The target is protein DSS4 from Saccharomyces cerevisiae: MSKATCSFEGCHSAVITINDDNIINLPEQVHSEFKLLENRTMRDATPSESNFLVVPDVWDFDNVGVSREIPSSILGDLSDKSDFVFEYGNSSWKIKKCLKYLICADCDKGPIGIICKVQDQTKNEERVLHLLSLRSLQIMGRN

The starting design is an 87-residue minibinder: NSSKEIEKELKEMIKEMKKMQEFLKEEGRELNLKEIEKAIKALEKALEEVNRLKKAAGGKFPEALKAVKRLIDLNELFLETVKYEKQ

A model of the two together, with the target as the first chain:
């Protein structure tokens, strides 16, 4: 099994055990639009997509913090970002709004993810999801 | 993270969680009520443990304080999630 940990030297706080079934792909623009922390050891030369982990249940986190500050330029409605969509749980979801940033609770580095409002495009239902950017973290596996 | 600071944060989180619990009771949201009740009990047990350790160890129990801070942070995330689900 793999764990996502804080990427900063001297920290490496365990954030979550990765559930491979909850890994999603989003356009690179999601990572850059939200100005998410880049783990330089994970850098791709020409990335077109970015991997995120959907964390639907807060209690699945080993450790994570919430930043109260989001720049107003990011906080707005994202409905015009037509490619901010992903497949999860047999549905297609659209990111409607970024509500808060996720950070490392131990060292406050980040942002490493977002709390966002998403809309099921088939059923038109909304919910809140936690998306953790795997590019912001260090992935620790046994193998 | 001093034991006094963590104790204050625990008390504040418990207060906020109980306020949210009363709100959820008024709306009849059964699923969140079970979760919030369990979370409040865990926070109250953590506060009791912090107070015992302060008296026994003079406020020097860094690993226990880290665990409590992590519990506080997860409860803050839970509150934010529930708040946004109501919007």
């Amino acid at each position: 099994m793999s764990k996502a940990t804080c990427s900063f030297e001297g920290c490496h706080s365990a954030v979550i055990t990765i559930n491979d079934d909850n890994i999603i792909n989003l356009p690179e623009q999601v990572h850059s639009e939200f100005k998410l922390l880049e783990n330089r050891t994970m850098r791709d030369a020409t990335p077109s997509e970015s991997n995120f982990l959907v964390v639907p249940d807060v209690w699945d986190f080993d450790n994570v913090g919430v930043s109260r500050e989001i720049p107003s330029s990011i906080l707005g409605d994202l409905s015009d970002k037509s490619d901010f969509v992903f497949e999860y749980g047999n549905s297609s979801w659209k990111i409607k709004k970024c509500l808060k940033y996720l950070i490392c609770a131990d060292c406050d580095k980040g942002p490493i993810g977002i709390i966002c409002k998403v809309q099921d495009q088939t059923k038109n239902e909304e919910r809140v999801l936690h998306l953790l950017s795997l590019r912001s973290l260090q992935i620790m596996g046994r193998n | 993270n001093s034991s006094k600071e963590i104790e204050k944060e625990l008390k504040e989180m418990i207060k906020e969680m109980k306020k949210m619990q009363e709100f959820l009771k008024e709306e009849g949201r059964e699923l969140n009520l079970k979760e919030i009740e369990k979370a409040i009990k865990a926070l109250e047990k953590a506060l009791e443990e912090v107070n015992r350790l302060k008296k026994a160890a003079g406020g020097k129990f860094p690993e226990a304080l880290k665990a409590v801070k992590r519990l506080i942070d997860l409860n803050e995330l839970f509150l934010e999630t529930v708040k946004y689900e109501k919007q």

The target site combines a hydrophobic patch (V58, W59, F61, V66) with charged loop residues (D57, R68, D106, D108) and the strand residues L99, V128 and H130. The binder initially meets it mainly through helix 3, with helix 2 beside target D57 and W59.

All structures and binding outcomes here are computed predictions, and none has been measured. Each design mutates the baseline, the best binder so far.

## Design 1: F78M/Y84E

If the budget covers only improvements, does F78M/Y84E qualify? It doesn't; predicted binding falls sharply. In the baseline, these helix 3 aromatics rest against the target, F78 on W59 and Y84 on L99 and K100. The mutant cannot be placed reliably, so its contacts are unknown.

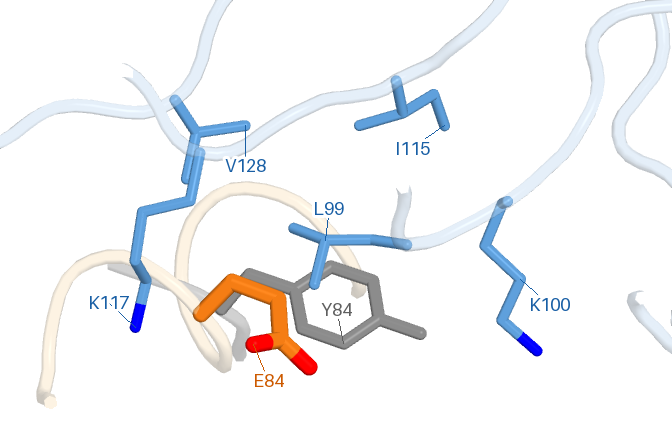
Y84E near target L99 and K100, with the old side chain gray, the new one orange and target residues blue. In every panel, a dashed line is a polar contact in that particular model; some don't hold up in repeat predictions, and the text doesn't count them.

## Design 2: K66R/L77V

Does K66R/L77V bind more tightly than the baseline? Yes, it is predicted to. On helix 3, R66 reaches target D106, where lysine had no lasting contact. The smaller V77 keeps target V58 and V66, trading F61, I115 and H130 for V64, G65 and L102. Valine may fit this patch better, though either mutation could be responsible. Both carry forward.

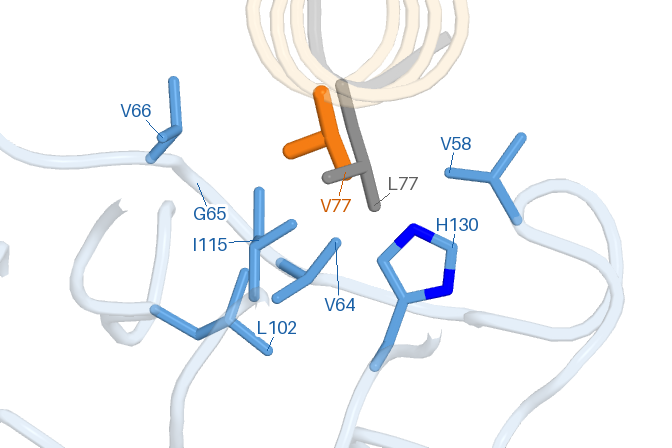
L77V among target V58, V64, G65 and V66.

## Design 3: D73R/F78K

What effect does D73R/F78K have? A favourable one: modelled binding improves. Binder D73 simply lay against target A105; arginine also hydrogen-bonds to that residue's backbone and forms a salt bridge with target D108. This pairing plausibly outweighs repulsion from nearby target R68. K78 retains phenylalanine's contacts with target V58 and W59. Both mutations join the baseline.

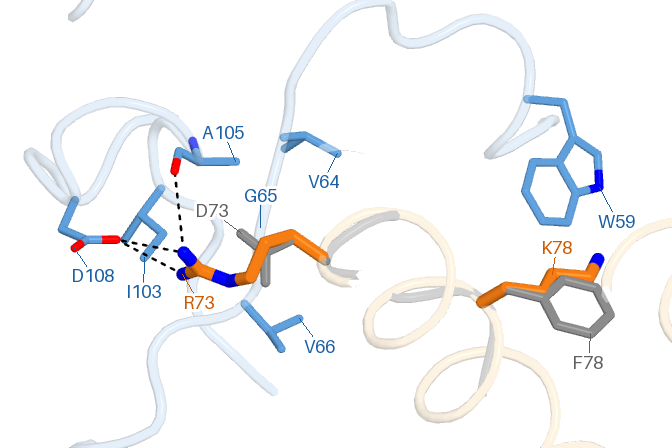
D73R/F78K with target W59, A105 and D108.

## Design 4: R70K/V77A/Y84W

Before R70K/V77A/Y84W goes on the order sheet, does it hurt? Yes, predicted binding suffers. K70 preserves the salt bridge to target D106, and W84 stays on target L99. However, A77 loses target V58 and V66, while binder L74 leaves target V58 and W59. Thinner hydrophobic packing is a likely cause.

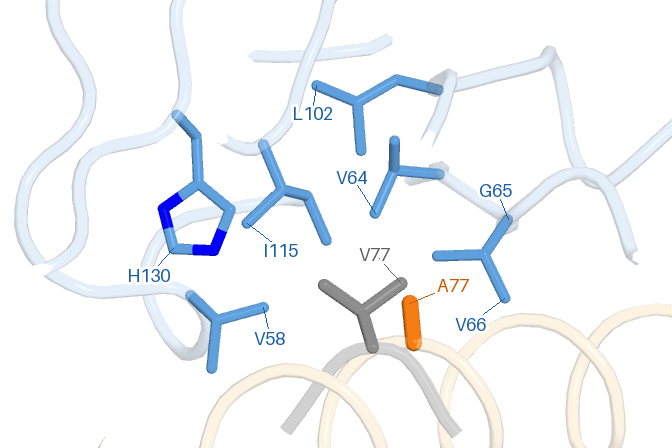
V77A beside target V58, V64, G65 and V66.

## Design 5: E35M/A39V/L74F

Does E35M/A39V/L74F gain or lose affinity? It loses predicted affinity. On helix 2, M35 removes a negative charge near target D57, and both M35 and V39 touch target W59. Position 74, though, shifts from target V58 and W59 to F61, D62 and N63, more polar surroundings that may suit phenylalanine poorly.

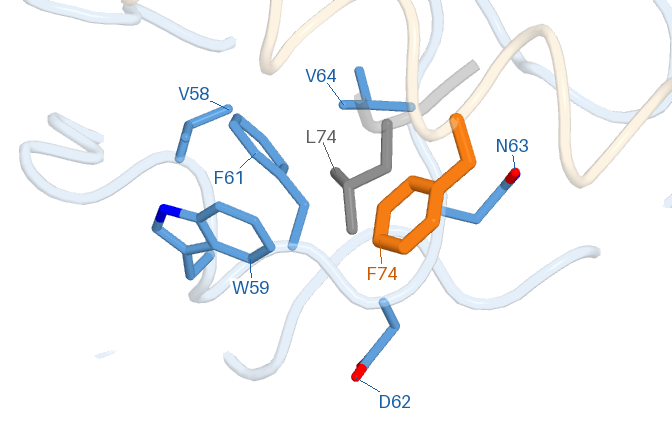
L74F with target W59, F61, D62 and N63.

## Design 6: E35M/K78Y/E85F

Does E35M/K78Y/E85F bind less or more avidly? Less avidly, by prediction. M35 finds no stable partner, Y78 covers target V58 and W59 as lysine did, and F85 only grazes target V128, against which glutamate rested. The added hydrophobic surface seems to buy little.

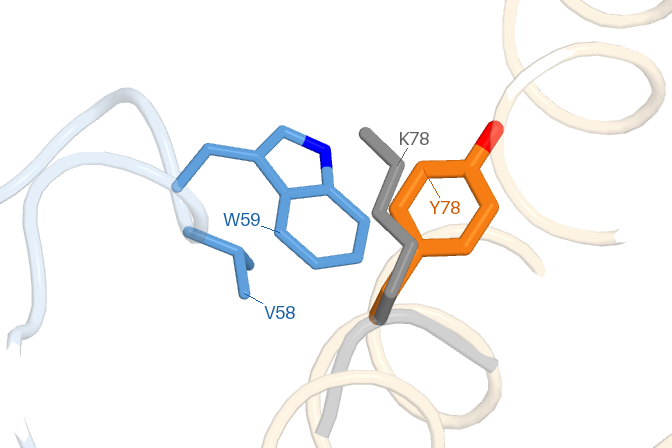
K78Y beside target V58 and W59.

## Design 7: R73F/Y84H

Does R73F/Y84H earn a place in a budget reserved for improvements? It doesn't; computed binding drops. F73 touches target G65 and A105 but cannot supply arginine's salt bridge or hydrogen bond, a plausible cost. H84 remains on target L99, while binder L74 loses target V58 and W59.

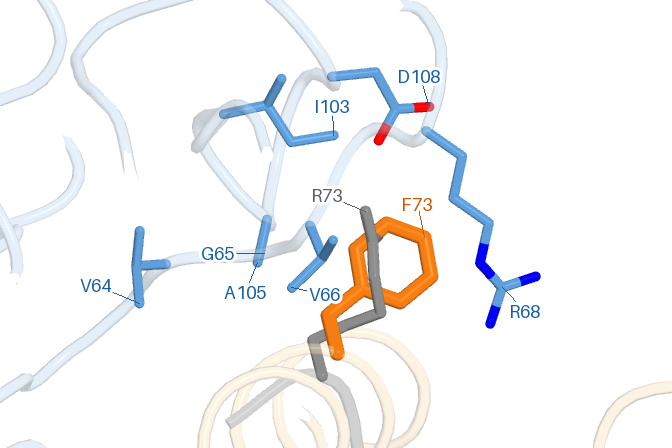
R73F near target G65, A105 and D108.

## Design 8: E35F/R70I/Y84V

Is E35F/R70I/Y84V a tighter binder than the baseline? No; predicted binding is much weaker. F35 meets target W59 and V84 touches target L99 and V128, but I70 gives up the salt bridge to target D106. Although binder R66 takes over that pairing, binder L74 and V77 both lose target V58, so disturbed packing may contribute.

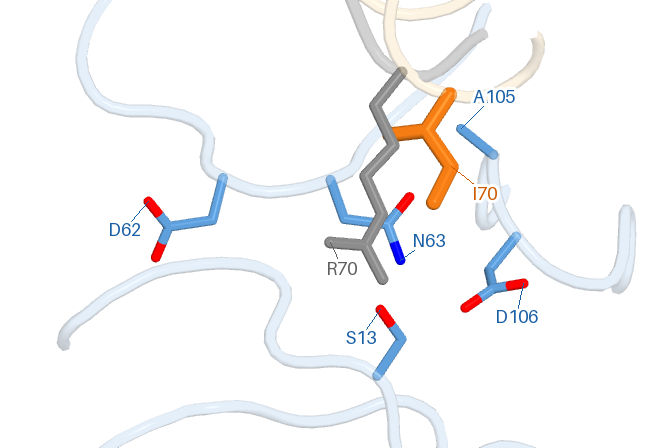
R70I beside target A105 and D106.

## Design 9: E35R/A39E/L74K

How does E35R/A39E/L74K affect binding? Favourably: the prediction improves slightly. R35 turns a like-charge encounter with target D57 into a salt bridge and leans on target W59, which E39 touches as alanine did. K74 exchanges target V58 and W59 for the polar N63. The charge reversal may help, partly offset by lost packing. This becomes the baseline.

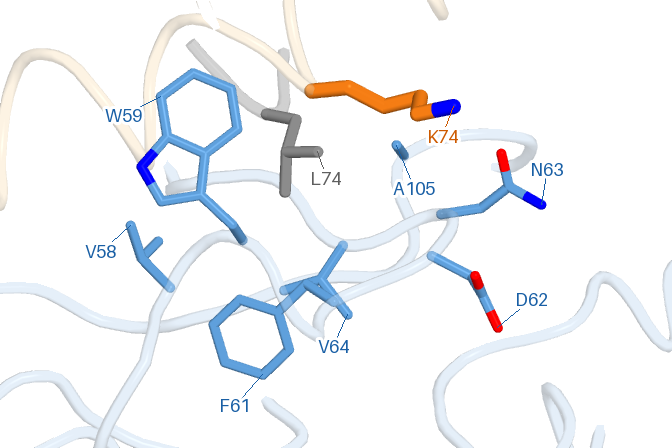
L74K with target V58, W59 and N63.

## Design 10: I36L/R73Y

Would ordering I36L/R73Y mean sacrificing binding? Yes, binding is expected to suffer. L36, on helix 2, touches target W59 just as isoleucine did. Y73 lies against target R68 and A105 without the D108 salt bridge, suggesting that this attraction matters more than relieving repulsion from R68.

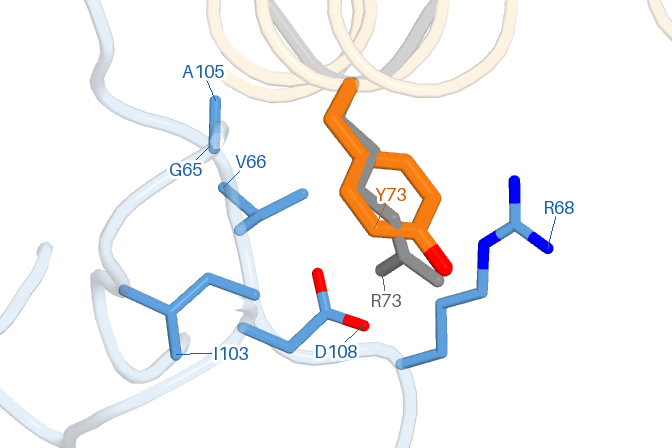
R73Y near target R68, A105 and D108.

## Design 11: K74G/K78F

Is affinity gained or lost with K74G/K78F? A great deal is lost in the prediction. G74 drops target N63 and scarcely reaches its surroundings, while F78 keeps target V58 and W59. Salt bridges also vanish between binder R35 and target D57, and from binder E9 and E76 to target R68. Glycine may destabilise helix 3, disturbing distant contacts.

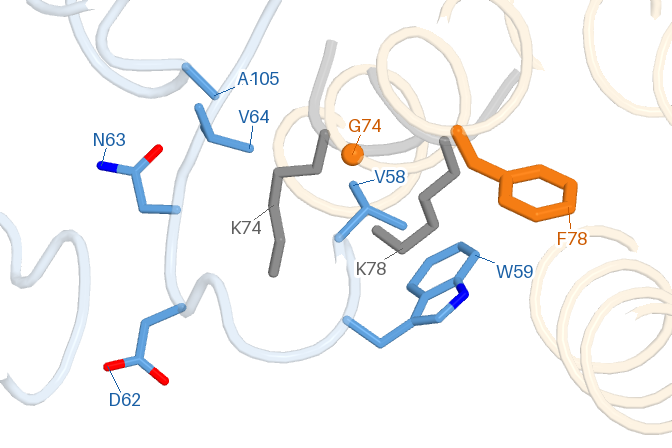
K74G/K78F with target V58, W59 and N63.

## Design 12: R35S/I36F/R73H

Is the target held more or less avidly by R35S/I36F/R73H? Far less avidly, as modelled. S35 and F36 still contact target W59, but serine forfeits the salt bridge to target D57. H73 offers target D108 a hydrogen bond in place of a salt bridge. Removing these charge pairs together probably drives the decline.

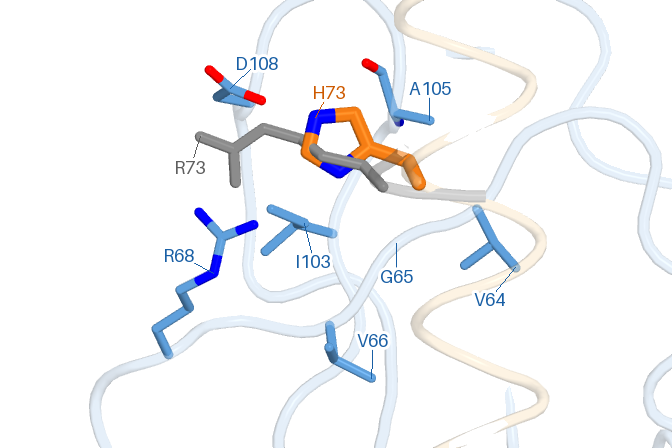
R73H beside target A105 and D108.

## Design 13: N32D/V77A

With funds only for stronger binders, does N32D/V77A make the cut? No; predicted binding goes down. On helix 2, N32 merely brushed target W59, and aspartate brings a like charge close to target D57. A77 touches target G65 instead of V58, F61 and V66. Repulsion and an underfilled patch could both contribute.

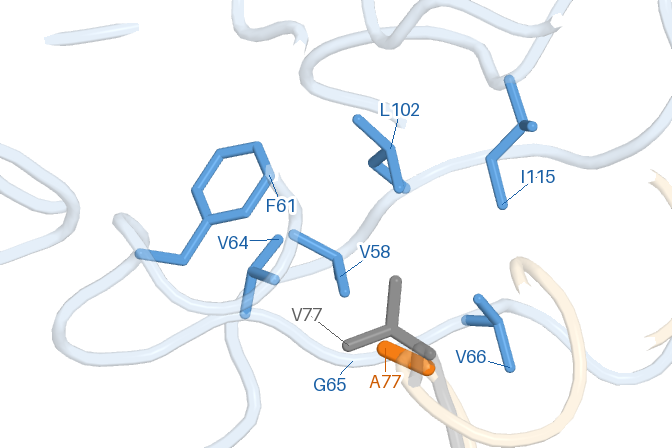
V77A among target V58, F61, G65 and V66.

## Design 14: R73H/V77L

Does R73H/V77L grip the target more tightly? No; computed binding is weaker. L77 keeps valine's partners and adds target V64 and G65, while H73 retains target A105 but loses D108. Broader packing apparently fails to replace the salt bridge, and leucine may itself fit less well.

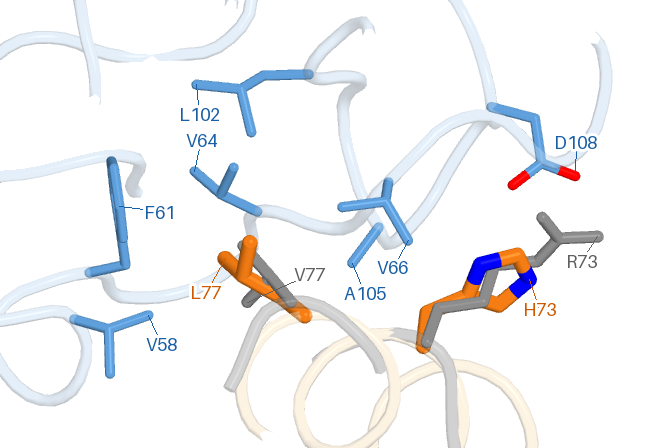
R73H/V77L with target V58, V66, A105 and D108.

## Design 15: N1M/R35E/E80V

How would you characterise the effect of N1M/R35E/E80V? Strongly unfavourable: predicted binding falls steeply. In the baseline, terminal N1 has no regular partner, R35 pairs with target D57, and E80 on helix 3 touches target V66. No dependable bound arrangement emerges for the mutant, so renewed repulsion at target D57 is only a possibility.

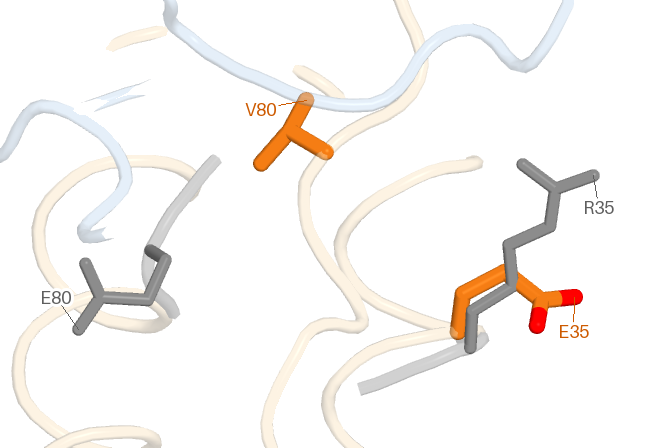
R35E/E80V with the old binder overlaid on the new pose and no target residue near enough to draw.

## Design 16: R73Y/Y84E

Before we order R73Y/Y84E, does it harm binding? Yes, modelled binding suffers greatly. Y73 spreads over target G65, R68, I103 and A105 but lacks the bridge to D108. E84 still touches target L99, yet loses tyrosine's hydrogen bond to that backbone and its contact with target K100. Either loss could matter.

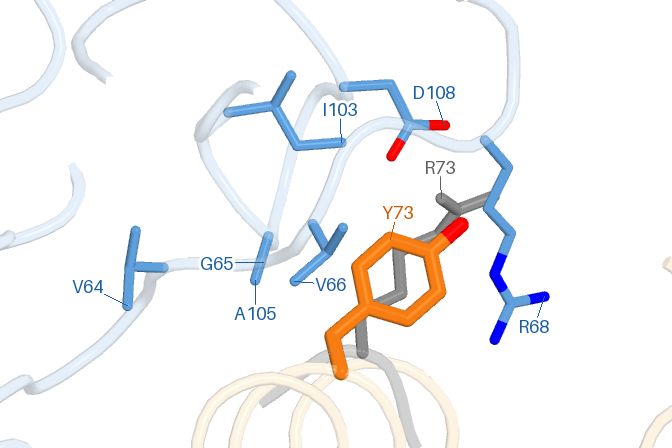
R73Y among target G65, R68, I103 and A105.

## What the target favours

The best design carries E35R/A39E/K66R/D73R/L74K/L77V/F78K and is predicted to bind far better than the start: NSSKEIEKELKEMIKEMKKMQEFLKEEGRELNLKRIEKEIKALEKALEEVNRLKKAAGGKFPEALRAVKRLIRKNEVKLETVKYEKQ

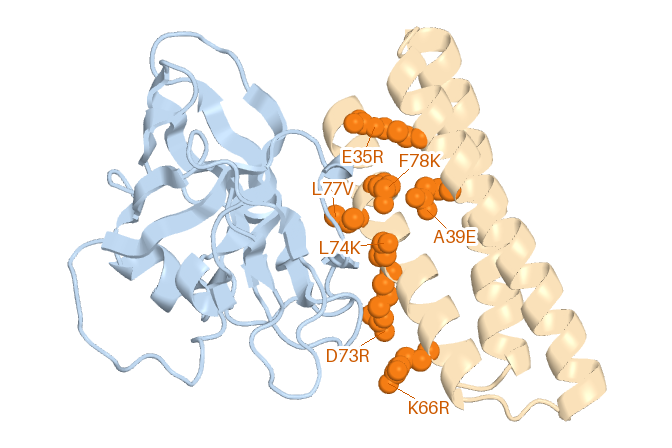
The final complex, with the target pale blue, the binder pale orange and side chains that differ from the start as orange spheres.

No mutation is tested alone, so preferences at individual positions are inferences. The predictions favour a compact hydrophobic centre ringed by complementary charges. Binder position 77 sits on target V58, F61 and V66, where valine appears best, alanine too small and leucine no advantage. Arginines at binder positions 35, 70 and 73 pair with target D57, D106 and D108 respectively, while binder E9 and E76 pair with target R68.

Along helix 3, the predictions favour lysine at 74 against target N63, and at 78, where its long hydrocarbon stem can cover target V58 and W59. Binder T81 hydrogen-bonds to target H130, and binder Y84 supplies both a ring for packing and a hydrogen bond to the backbone of target L99.

They disfavour designs that replace binder R70, R73 or Y84, put acidic side chains near target D57, or place glycine or phenylalanine at binder position 74. Above all, trading a charged side chain for an aromatic one repeatedly accompanies weaker predicted binding, even when the ring finds new surface to touch.